Interviewer: A phenylalanine sits among the nonpolar side chains of this site on a transcriptional regulator from Eubacteriales, with charged residues nearby.

The target is: MKHNEQSQQTKQALSEALKAMMKKKPLNKITVRELVEDCGVNRKTFYYHFEDIFSLLKWTLDQEAMCMFGKYDLVSQRRDAVDFALDYISSNHDILHNIVHSIGRSELSRYFYNDIYEPIHKLVCEAVKKHSVTAEDSYQVFLSRFLTEAIAGILLDCIERDMGDRKKLAEYIAATITGAILGSLGVSK

The starting 65-residue minibinder is: MTPEQEAAFEDLLEMAVDEFGDDVDPEELREIFEEALRENGGNPGIALFWAQSRYVRLLRRRLRQ

Co-folded model of the target and the binder:
């Protein structure tokens, strides 16, 4: 077996063990010892891949974020992308709630920031191009950051609180993104 | 510290000793935990997590040297 395949299998096993344990107890009470015992590896193997449990959490969230944000193109499939993100939050609410109450809202927001910012910025740039508007690069960046903060806050509220009507919320988010971008750029519908 | 904050520190110390034994410096760990408390609005659970992460990284770097 190649080292890369074995390495990925080990990371995945530790990640699944972490997620399973988070369903049973607070993330801040999970130890490296428990994780390695569950996976049948030793602490040296854990530390070869990860500096600490937060590093494992980051790797786990990277894998989940690829699933959450990577399936649908926000530019062409905006409603599907928002629907999928909200469905992911709903399906994984216990784990995400554990994470936010263990690492804090600000840190979880910082972690998701680029995964929201990059597709939003792409949308802003495509809108500028599609409608042939004149917009300073600094304004495009500002608009992208503004929308990213708003969307991140809404998603964190969904994690910490009851989401309500998921389909209606997804409709509002998708419509608001579109309207805010076009309106901010001075584009008439 | 409040009783809840002190209890979180005791959990943190117990977890650190379980991982690193005699290499743990309780006074240094307390300083790190108190800093994490200040950074996180006094929240003991969040401070526990970040103090643990910071201290594990610190000790592993020292022991690798």
């Amino acid at each position: 077996m190649k080292h890369n395949e074995q390495s990925q299998q080990t990371k995945q096993a530790l990640s699944e063990a972490l997620k399973a344990m988070m369903k049973k107890k607070p993330l801040n009470k999970i130890t490296v010892r428990e994780l390695v015992e569950d996976c049948g590896v030793n602490r040296k193997t854990f530390y070869y891949h990860f500096e600490d449990i937060f590093s494992l959490l980051k790797w786990t969230l990277d894998q989940e974020a690829m699933c959450m944000f990577g399936k649908y193109d926000l530019v062409s499939q905006r409603r599907d992308a928002v629907d999928f993100a909200l469905d992911y939050i709903s399906s994984n609410h216990d784990i995400l709630h554990n994470i936010v109450h263990s690492i804090g809202r600000s840190e979880l927001s910082r972690y998701f920031y680029n995964d929201i910012y990059e597709p939003i910025h792409k949308l802003v740039c495509e809108a500028v191009k599609k409608h042939s508007v004149t917009a300073e690069d600094s304004y495009q960046v500002f608009l992208s950051r503004f929308l990213t903060e708003a969307i991140a806050g809404i998603l964190l509220d969904c994690i910490e609180r009851d989401m309500g009507d998921r389909k209606k919320l997804a409709e509002y988010i998708a419509a608001t993104i579109t309207g805010a971008i076009l309106g901010s750029l001075g584009v008439s519908k | 510290m409040t009783p809840e904050q002190e209890a979180a520190f005791e959990d943190l110390l117990e977890m650190a000793v379980d991982e690193f034994g005699d290499d743990v410096d309780p006074e240094e760990l307390r300083e790190i935990f108190e800093e994490a408390l200040r950074e996180n609005g006094g929240n003991p659970g969040i401070a526990l997590f970040w103090a643990q992460s910071r201290y594990v990284r610190l000790l592993r770097r020292r022991l690798r040297q």

How do they meet?

Designer: All structures and binding effects here are computed, not measured. That phenylalanine, the target's Phe54, joins its Ile103 in contacting Phe49 and Trp50 on binder helix 3. Farther along, that helix reaches the target's Tyr47, Glu51 and Asp52, while acidic side chains on binder helix 1 pair with the target's Lys29, Arg33 and Arg43.

Interviewer: What does D18R/V56S do to the binder?

Designer: Predicted affinity is higher, and this design becomes the incumbent. Binder position 18 trades its salt bridge with the target's Arg33 for a backbone hydrogen bond. Binder Val56 rested against the target's Tyr47, which the smaller serine only grazes. Elsewhere, binder Arg60 gains a salt bridge to target Glu51, although contacts with target Thr31 and Tyr47 lapse. Neither substitution can be credited alone.

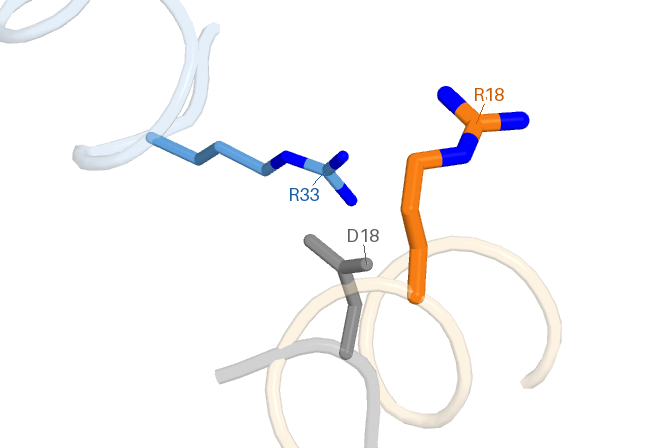
D18R beside target Arg33, with the old side chain gray, the new one orange and the target's residues blue. The close-ups each come from a single predicted structure, whose polar contacts are dashed; only those that persist from model to model count as bonds in the text.

Interviewer: What about M15L/F20Y/F49L?

Designer: The modelled interaction gets much weaker, and no reliable pose emerges. In the incumbent, Met15 touches target Lys29, Phe20 brushes target Arg43, and Phe49 nestles among the target's Leu27, Asn28, Phe54, Ser102 and Ile103. Leucine may fill that space less well than the ring does.

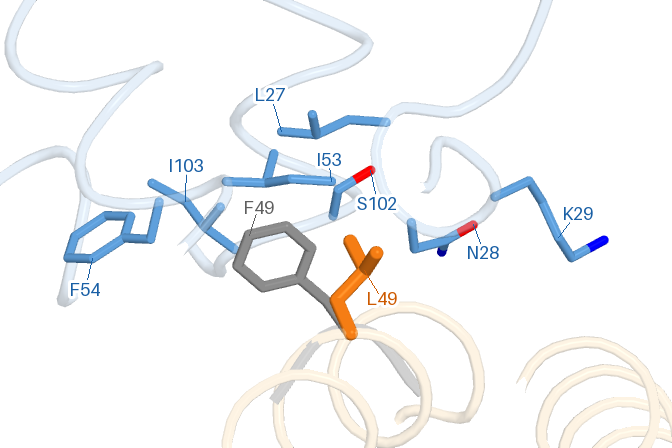
F49L overlaid on the earlier pose, near target Leu27, Phe54 and Ile103.

Interviewer: And D11L alone, on helix 1?

Designer: It underperforms badly in silico. Binder Asp11 forms a salt bridge with the target's Lys29, which leucine cannot do, and the binder's placement becomes uncertain. That suggests the charge pair matters.

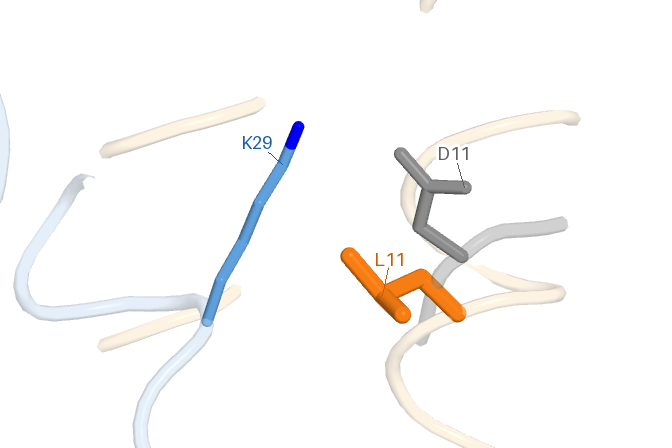
D11L beside target Lys29.

Interviewer: How does I46T/L48F/R57E fare, all on helix 3?

Designer: Predicted affinity is far lower, with no dependable pose. Binder Ile46 lay against target Ile103 and Gly104, and binder Leu48 against target Asn28 and Lys29. Binder Arg57 paired with the target's Glu51 and Asp52, so a glutamate there is probably repelled, though altered packing could also contribute.

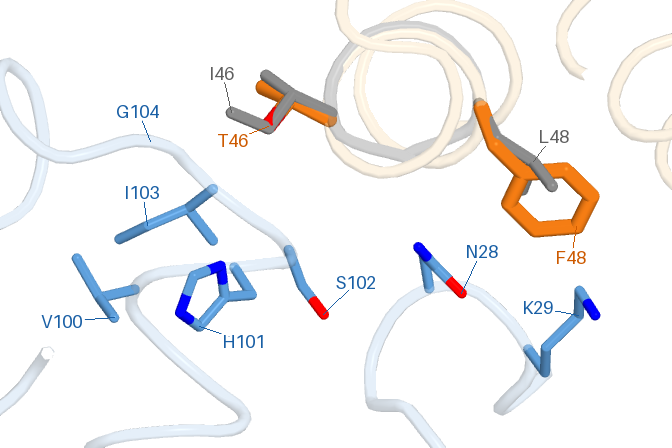
I46T/L48F overlaid on the earlier pose, near target Asn28, Lys29, Ile103 and Gly104.

Interviewer: What happens with F20Y/R57H?

Designer: The modelled interaction is much weaker, and the binder cannot be placed with confidence. Its Phe20 hardly reached target Arg43, so the likelier cause is at 57. Histidine is shorter than arginine and mostly neutral, a poor partner for the target's Glu51 and Asp52.

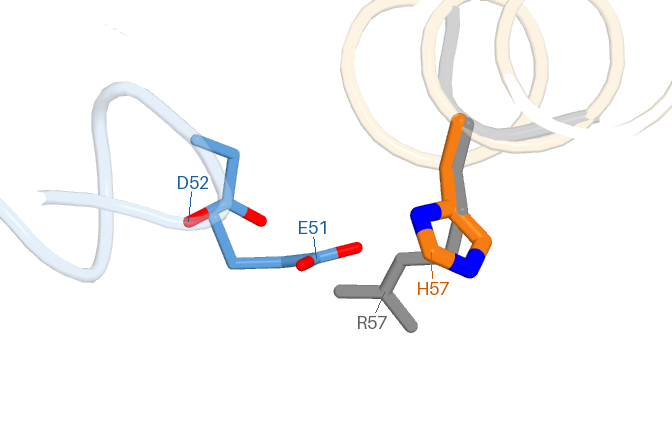
R57H overlaid on the earlier pose, beside target Glu51 and Asp52.

Interviewer: And M15W/G45T/F49H?

Designer: This design falls far below the incumbent in silico, and the pose shifts. Binder Gly45 had a backbone hydrogen bond to target Asn28, whereas threonine leans on target Ser102. Binder His49 keeps the target's Phe54 and Ile103 and hydrogen-bonds to its Glu107, but leaves its Leu27, Asn28 and Ser102. Binder Trp15 retains target Lys29 and bonds to the backbone of target Ile30. The new polar contacts apparently fail to repay the losses.

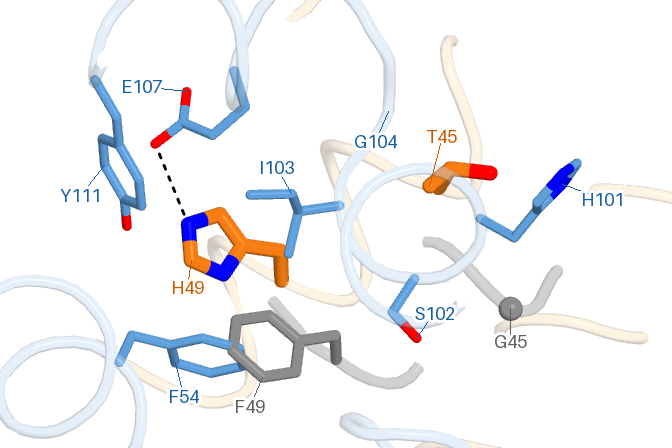
G45T/F49H near target Phe54, Ser102, Ile103 and Glu107.

Interviewer: What does N40H do, on helix 2?

Designer: It outperforms the incumbent in silico and is carried forward with D18R/V56S. Neither asparagine nor histidine touches the target consistently here. Binder Met15 regains its contact with target Thr31, but the contacts offer no clear explanation.

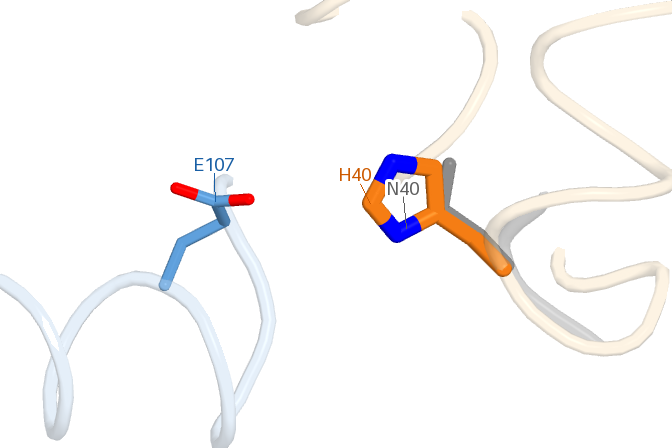
N40H shown with target Glu107.

Interviewer: How about D11I/Q52Y?

Designer: Predicted affinity is much lower, and the pose is unresolved. Isoleucine removes the binder's salt bridge to target Lys29, as leucine did. Binder Gln52 only skimmed the target's Asn28, Ile30 and Thr31, and any effect of the bulkier tyrosine cannot be separated out.

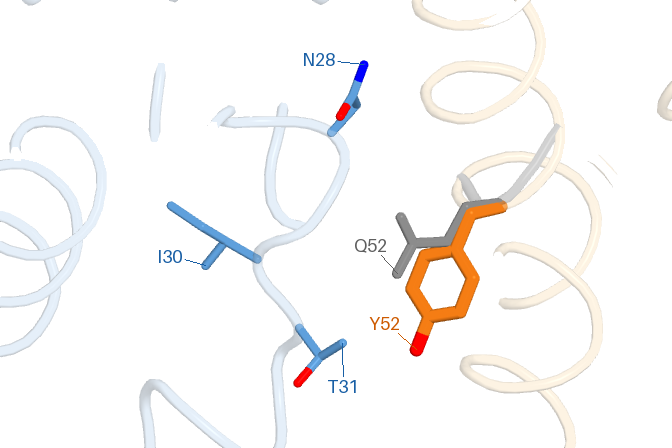
Q52Y overlaid on the earlier pose, near target Asn28, Ile30 and Thr31.

Interviewer: And D11P?

Designer: The modelled interaction gets far weaker. Proline makes no lasting contact where aspartate paired with target Lys29, and binder Leu48 loses that lysine too. Proline may also distort helix 1, but the missing negative charge is common to all three replacements.

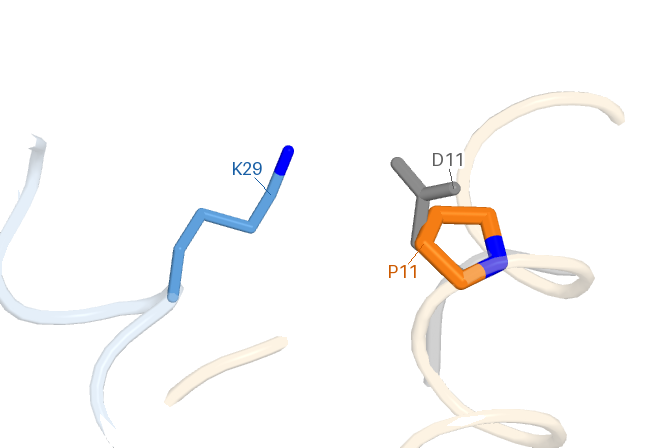
D11P shown with target Lys29.

Interviewer: What comes of E31R/F49R/W50L?

Designer: It underperforms heavily in silico, without a trustworthy pose. Binder Glu31 had no regular target partner. Binder Trp50, however, lay against the target's Phe54, Ile103 and Glu107 and hydrogen-bonded to the backbone of that isoleucine, which a leucine side chain cannot do. Arginine at binder position 49 probably adds the cost of a charge in nonpolar surroundings.

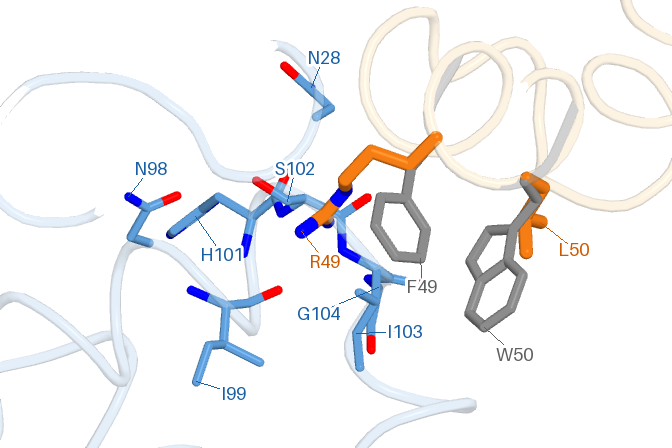
F49R/W50L overlaid on the earlier pose, near target Asn28, Ser102 and Ile103.

Interviewer: What about L48R/F49K/R57Y?

Designer: Predicted affinity is far lower, and no arrangement is convincing. Binder Leu48 sat beside target Lys29, where arginine would bring like charges together. Lysine replaces the ring that met target Phe54, and tyrosine cannot form salt bridges with target Glu51 and Asp52. Any of these could hurt.

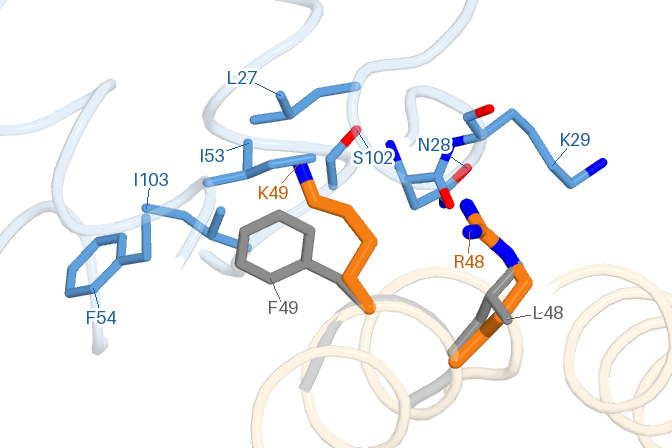
L48R/F49K overlaid on the earlier pose, near target Asn28, Lys29 and Phe54.

Interviewer: And R18F/E19K/F20L, on helix 1?

Designer: The modelled interaction weakens sharply, leaving the pose in doubt. Binder Arg18 had a backbone hydrogen bond to target Arg33, while binder Glu19 formed a salt bridge with target Arg43 and binder Phe20 grazed it. A lysine facing that arginine is a plausible source of repulsion.

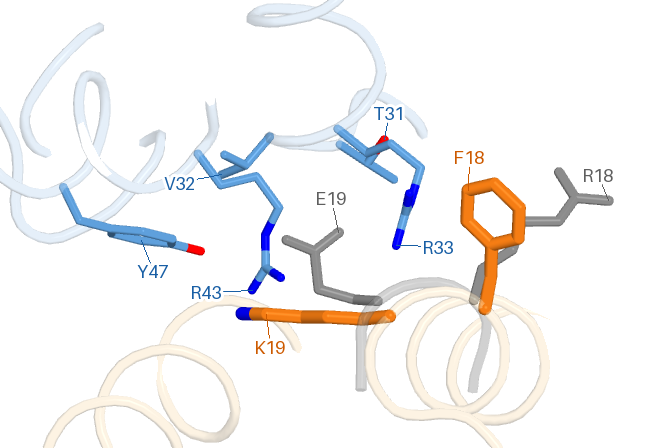
R18F/E19K overlaid on the earlier pose, near target Arg33, Arg43 and Tyr47.

Interviewer: How does E19Q/Q52E compare?

Designer: Predicted affinity is much lower. Binder Gln19 has a backbone hydrogen bond to target Arg43 in place of the salt bridge, and binder Glu52 loses glutamine's faint contacts. The loss of one charge, the addition of the other, or both may be responsible.

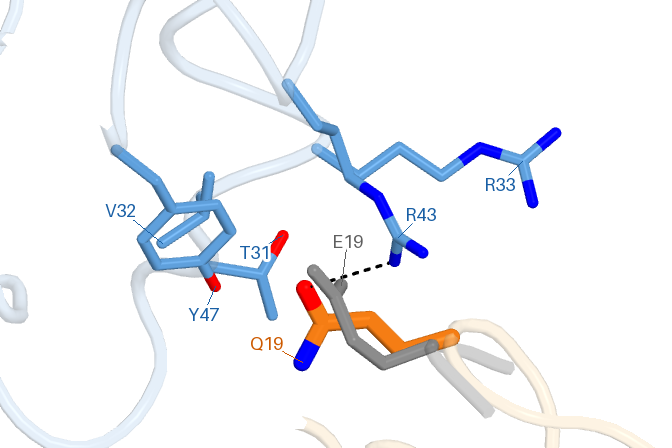
E19Q near target Arg33, Arg43 and Tyr47.

Interviewer: What does R18D/L29A/L59V do?

Designer: The modelled interaction gets stronger, making this the incumbent. The binder's restored Asp18 goes from a backbone hydrogen bond to salt bridges with the target's Arg33 and Arg43. Binder Glu19 gives up its own bridge to that Arg43 and hydrogen-bonds to target Tyr47. Binder positions 29 and 59 have no persistent target contact before or after, but could act indirectly. Both directions of the swap at 18 accompany gains, each alongside other substitutions, so its own effect stays uncertain.

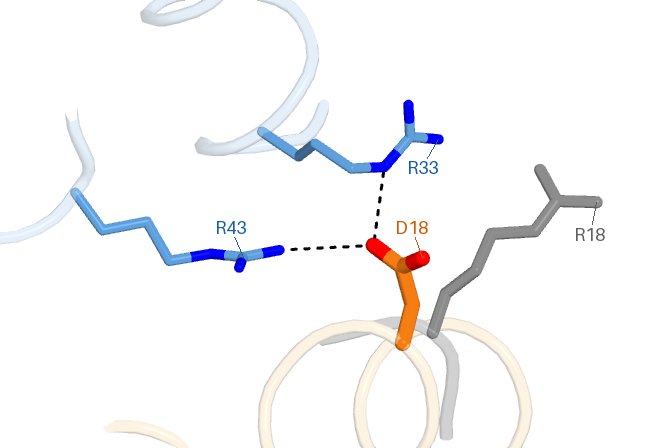
R18D beside target Arg33 and Arg43.

Interviewer: And F49M by itself?

Designer: It underperforms by a wide margin in silico. Methionine still reaches the target's Leu27, Asn28 and Phe54 but loses its Ile103, and binder Trp50 comes away from target Phe54. Nonpolar character alone seems insufficient. The flat, rigid ring probably spans the patch and helps seat its neighbor.

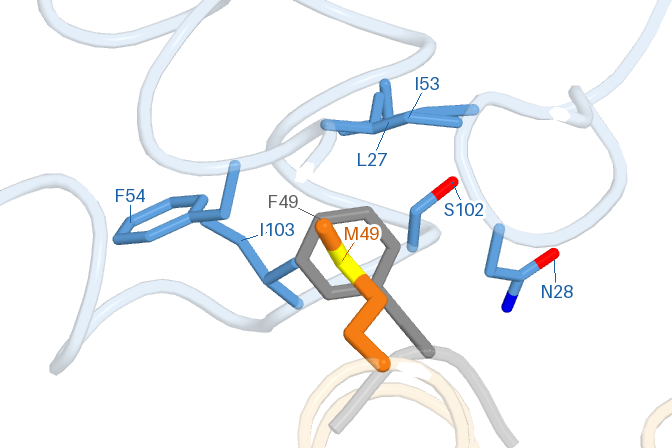
F49M among target Leu27, Asn28, Phe54 and Ile103.

Interviewer: What happens with S56D/R57Y/R60Y?

Designer: Predicted affinity is lower. Binder Asp56 keeps the hydrogen bond that serine now makes to target Tyr47 and adds a salt bridge to target Arg43. Both new tyrosines rest on target Tyr47, with the one at 60 also reaching target Arg43 and Lys44. But the arginines' salt bridges to target Glu51 and Asp52 are gone, which seems to outweigh those additions.

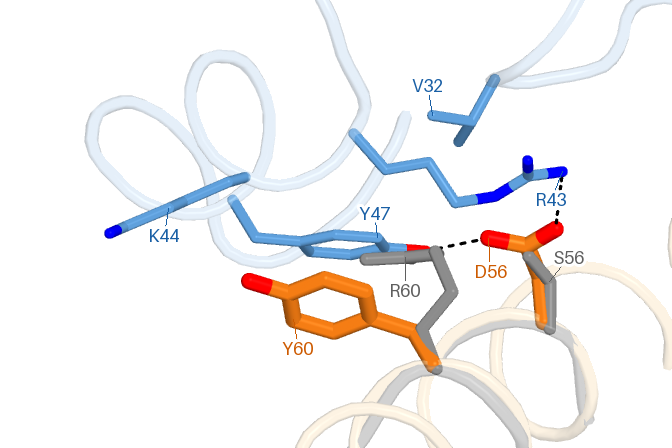
S56D/R60Y near target Val32, Arg43, Lys44 and Tyr47, with the old binder overlaid on the new pose.

Interviewer: How about I46K/W50L?

Designer: The modelled interaction gets far weaker, with no settled placement. Binder Ile46 and Trp50 both covered target Ile103. Putting a charge at one and removing the other's ring and hydrogen bond probably undoes that packing.

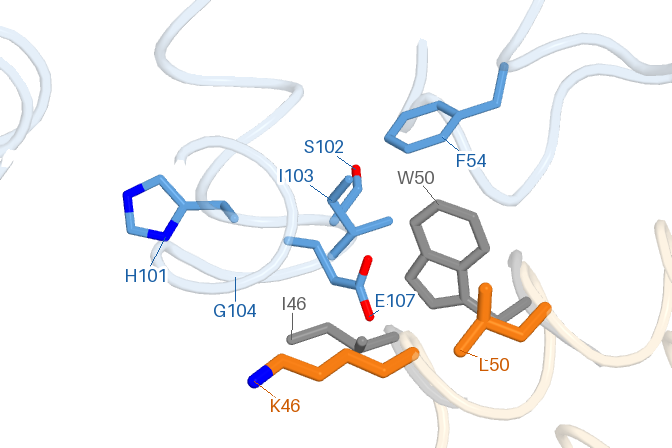
I46K/W50L near target Phe54, Ile103, Gly104 and Glu107.

Interviewer: And M15I/E19V/F49Y?

Designer: Predicted affinity is much lower, and the pose is unreliable. Binder Met15 touched target Lys29 and Thr31, and binder Glu19 met target Arg43 and Tyr47. Their beta-branched replacements suit a helix less well, while tyrosine brings a hydroxyl to the largely nonpolar patch around target Phe54. Each could contribute.

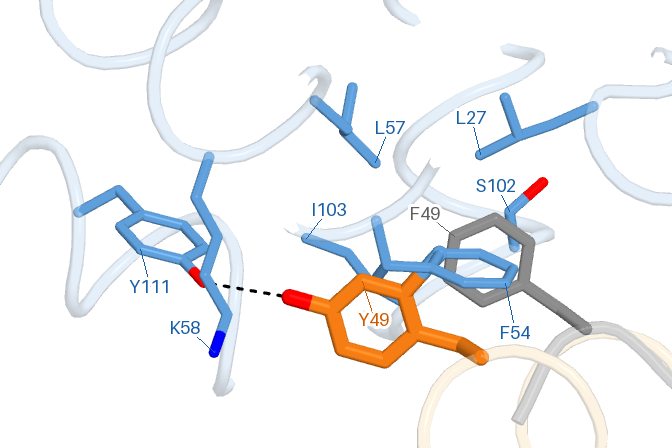
F49Y near target Leu27, Phe54 and Ile103.

Interviewer: Which design is best overall?

Designer: The incumbent, carrying L29A/N40H/V56S/L59V, with position 18 back at aspartate. Its predicted affinity is far higher than the starting design's, and its interface is modelled with confidence.

Its sequence is: MTPEQEAAFEDLLEMAVDEFGDDVDPEEAREIFEEALREHGGNPGIALFWAQSRYSRLVRRRLRQ

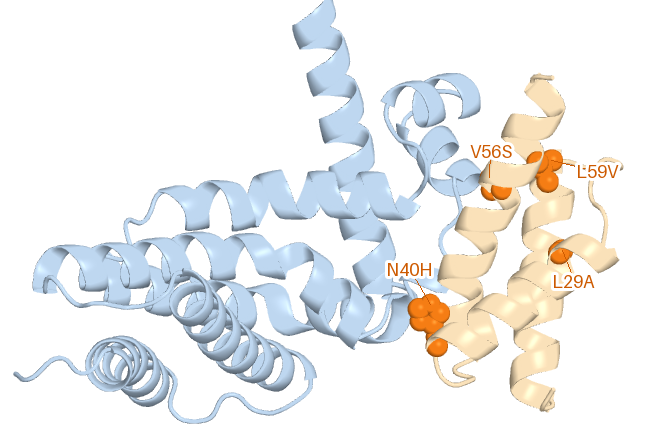
The whole final complex, with the target pale blue, the binder pale orange and side chains that differ from the start as orange spheres.

Interviewer: What does this target want from a binder?

Designer: The predictions favor a nonpolar center flanked by complementary charges. The clearest evidence, from single substitutions, supports binder Phe49 against the target's Leu27, Phe54 and Ile103, and binder Asp11 opposite its Lys29. Combined substitutions suggest keeping the binder's Ile46 and Trp50 over target Ile103, its acidic Glu19 near target Arg43 and Tyr47, and its Arg57 and Arg60 facing target Glu51 and Asp52. Binder position 18 accommodates either charge, and a small polar serine fits at 56.

The predictions disfavor replacing the central aromatic rings, putting charge among them, or neutralizing or reversing the charges at binder positions 11, 19 and 57. Positions outside the interface also deserve attention, since three of the four retained substitutions lie there.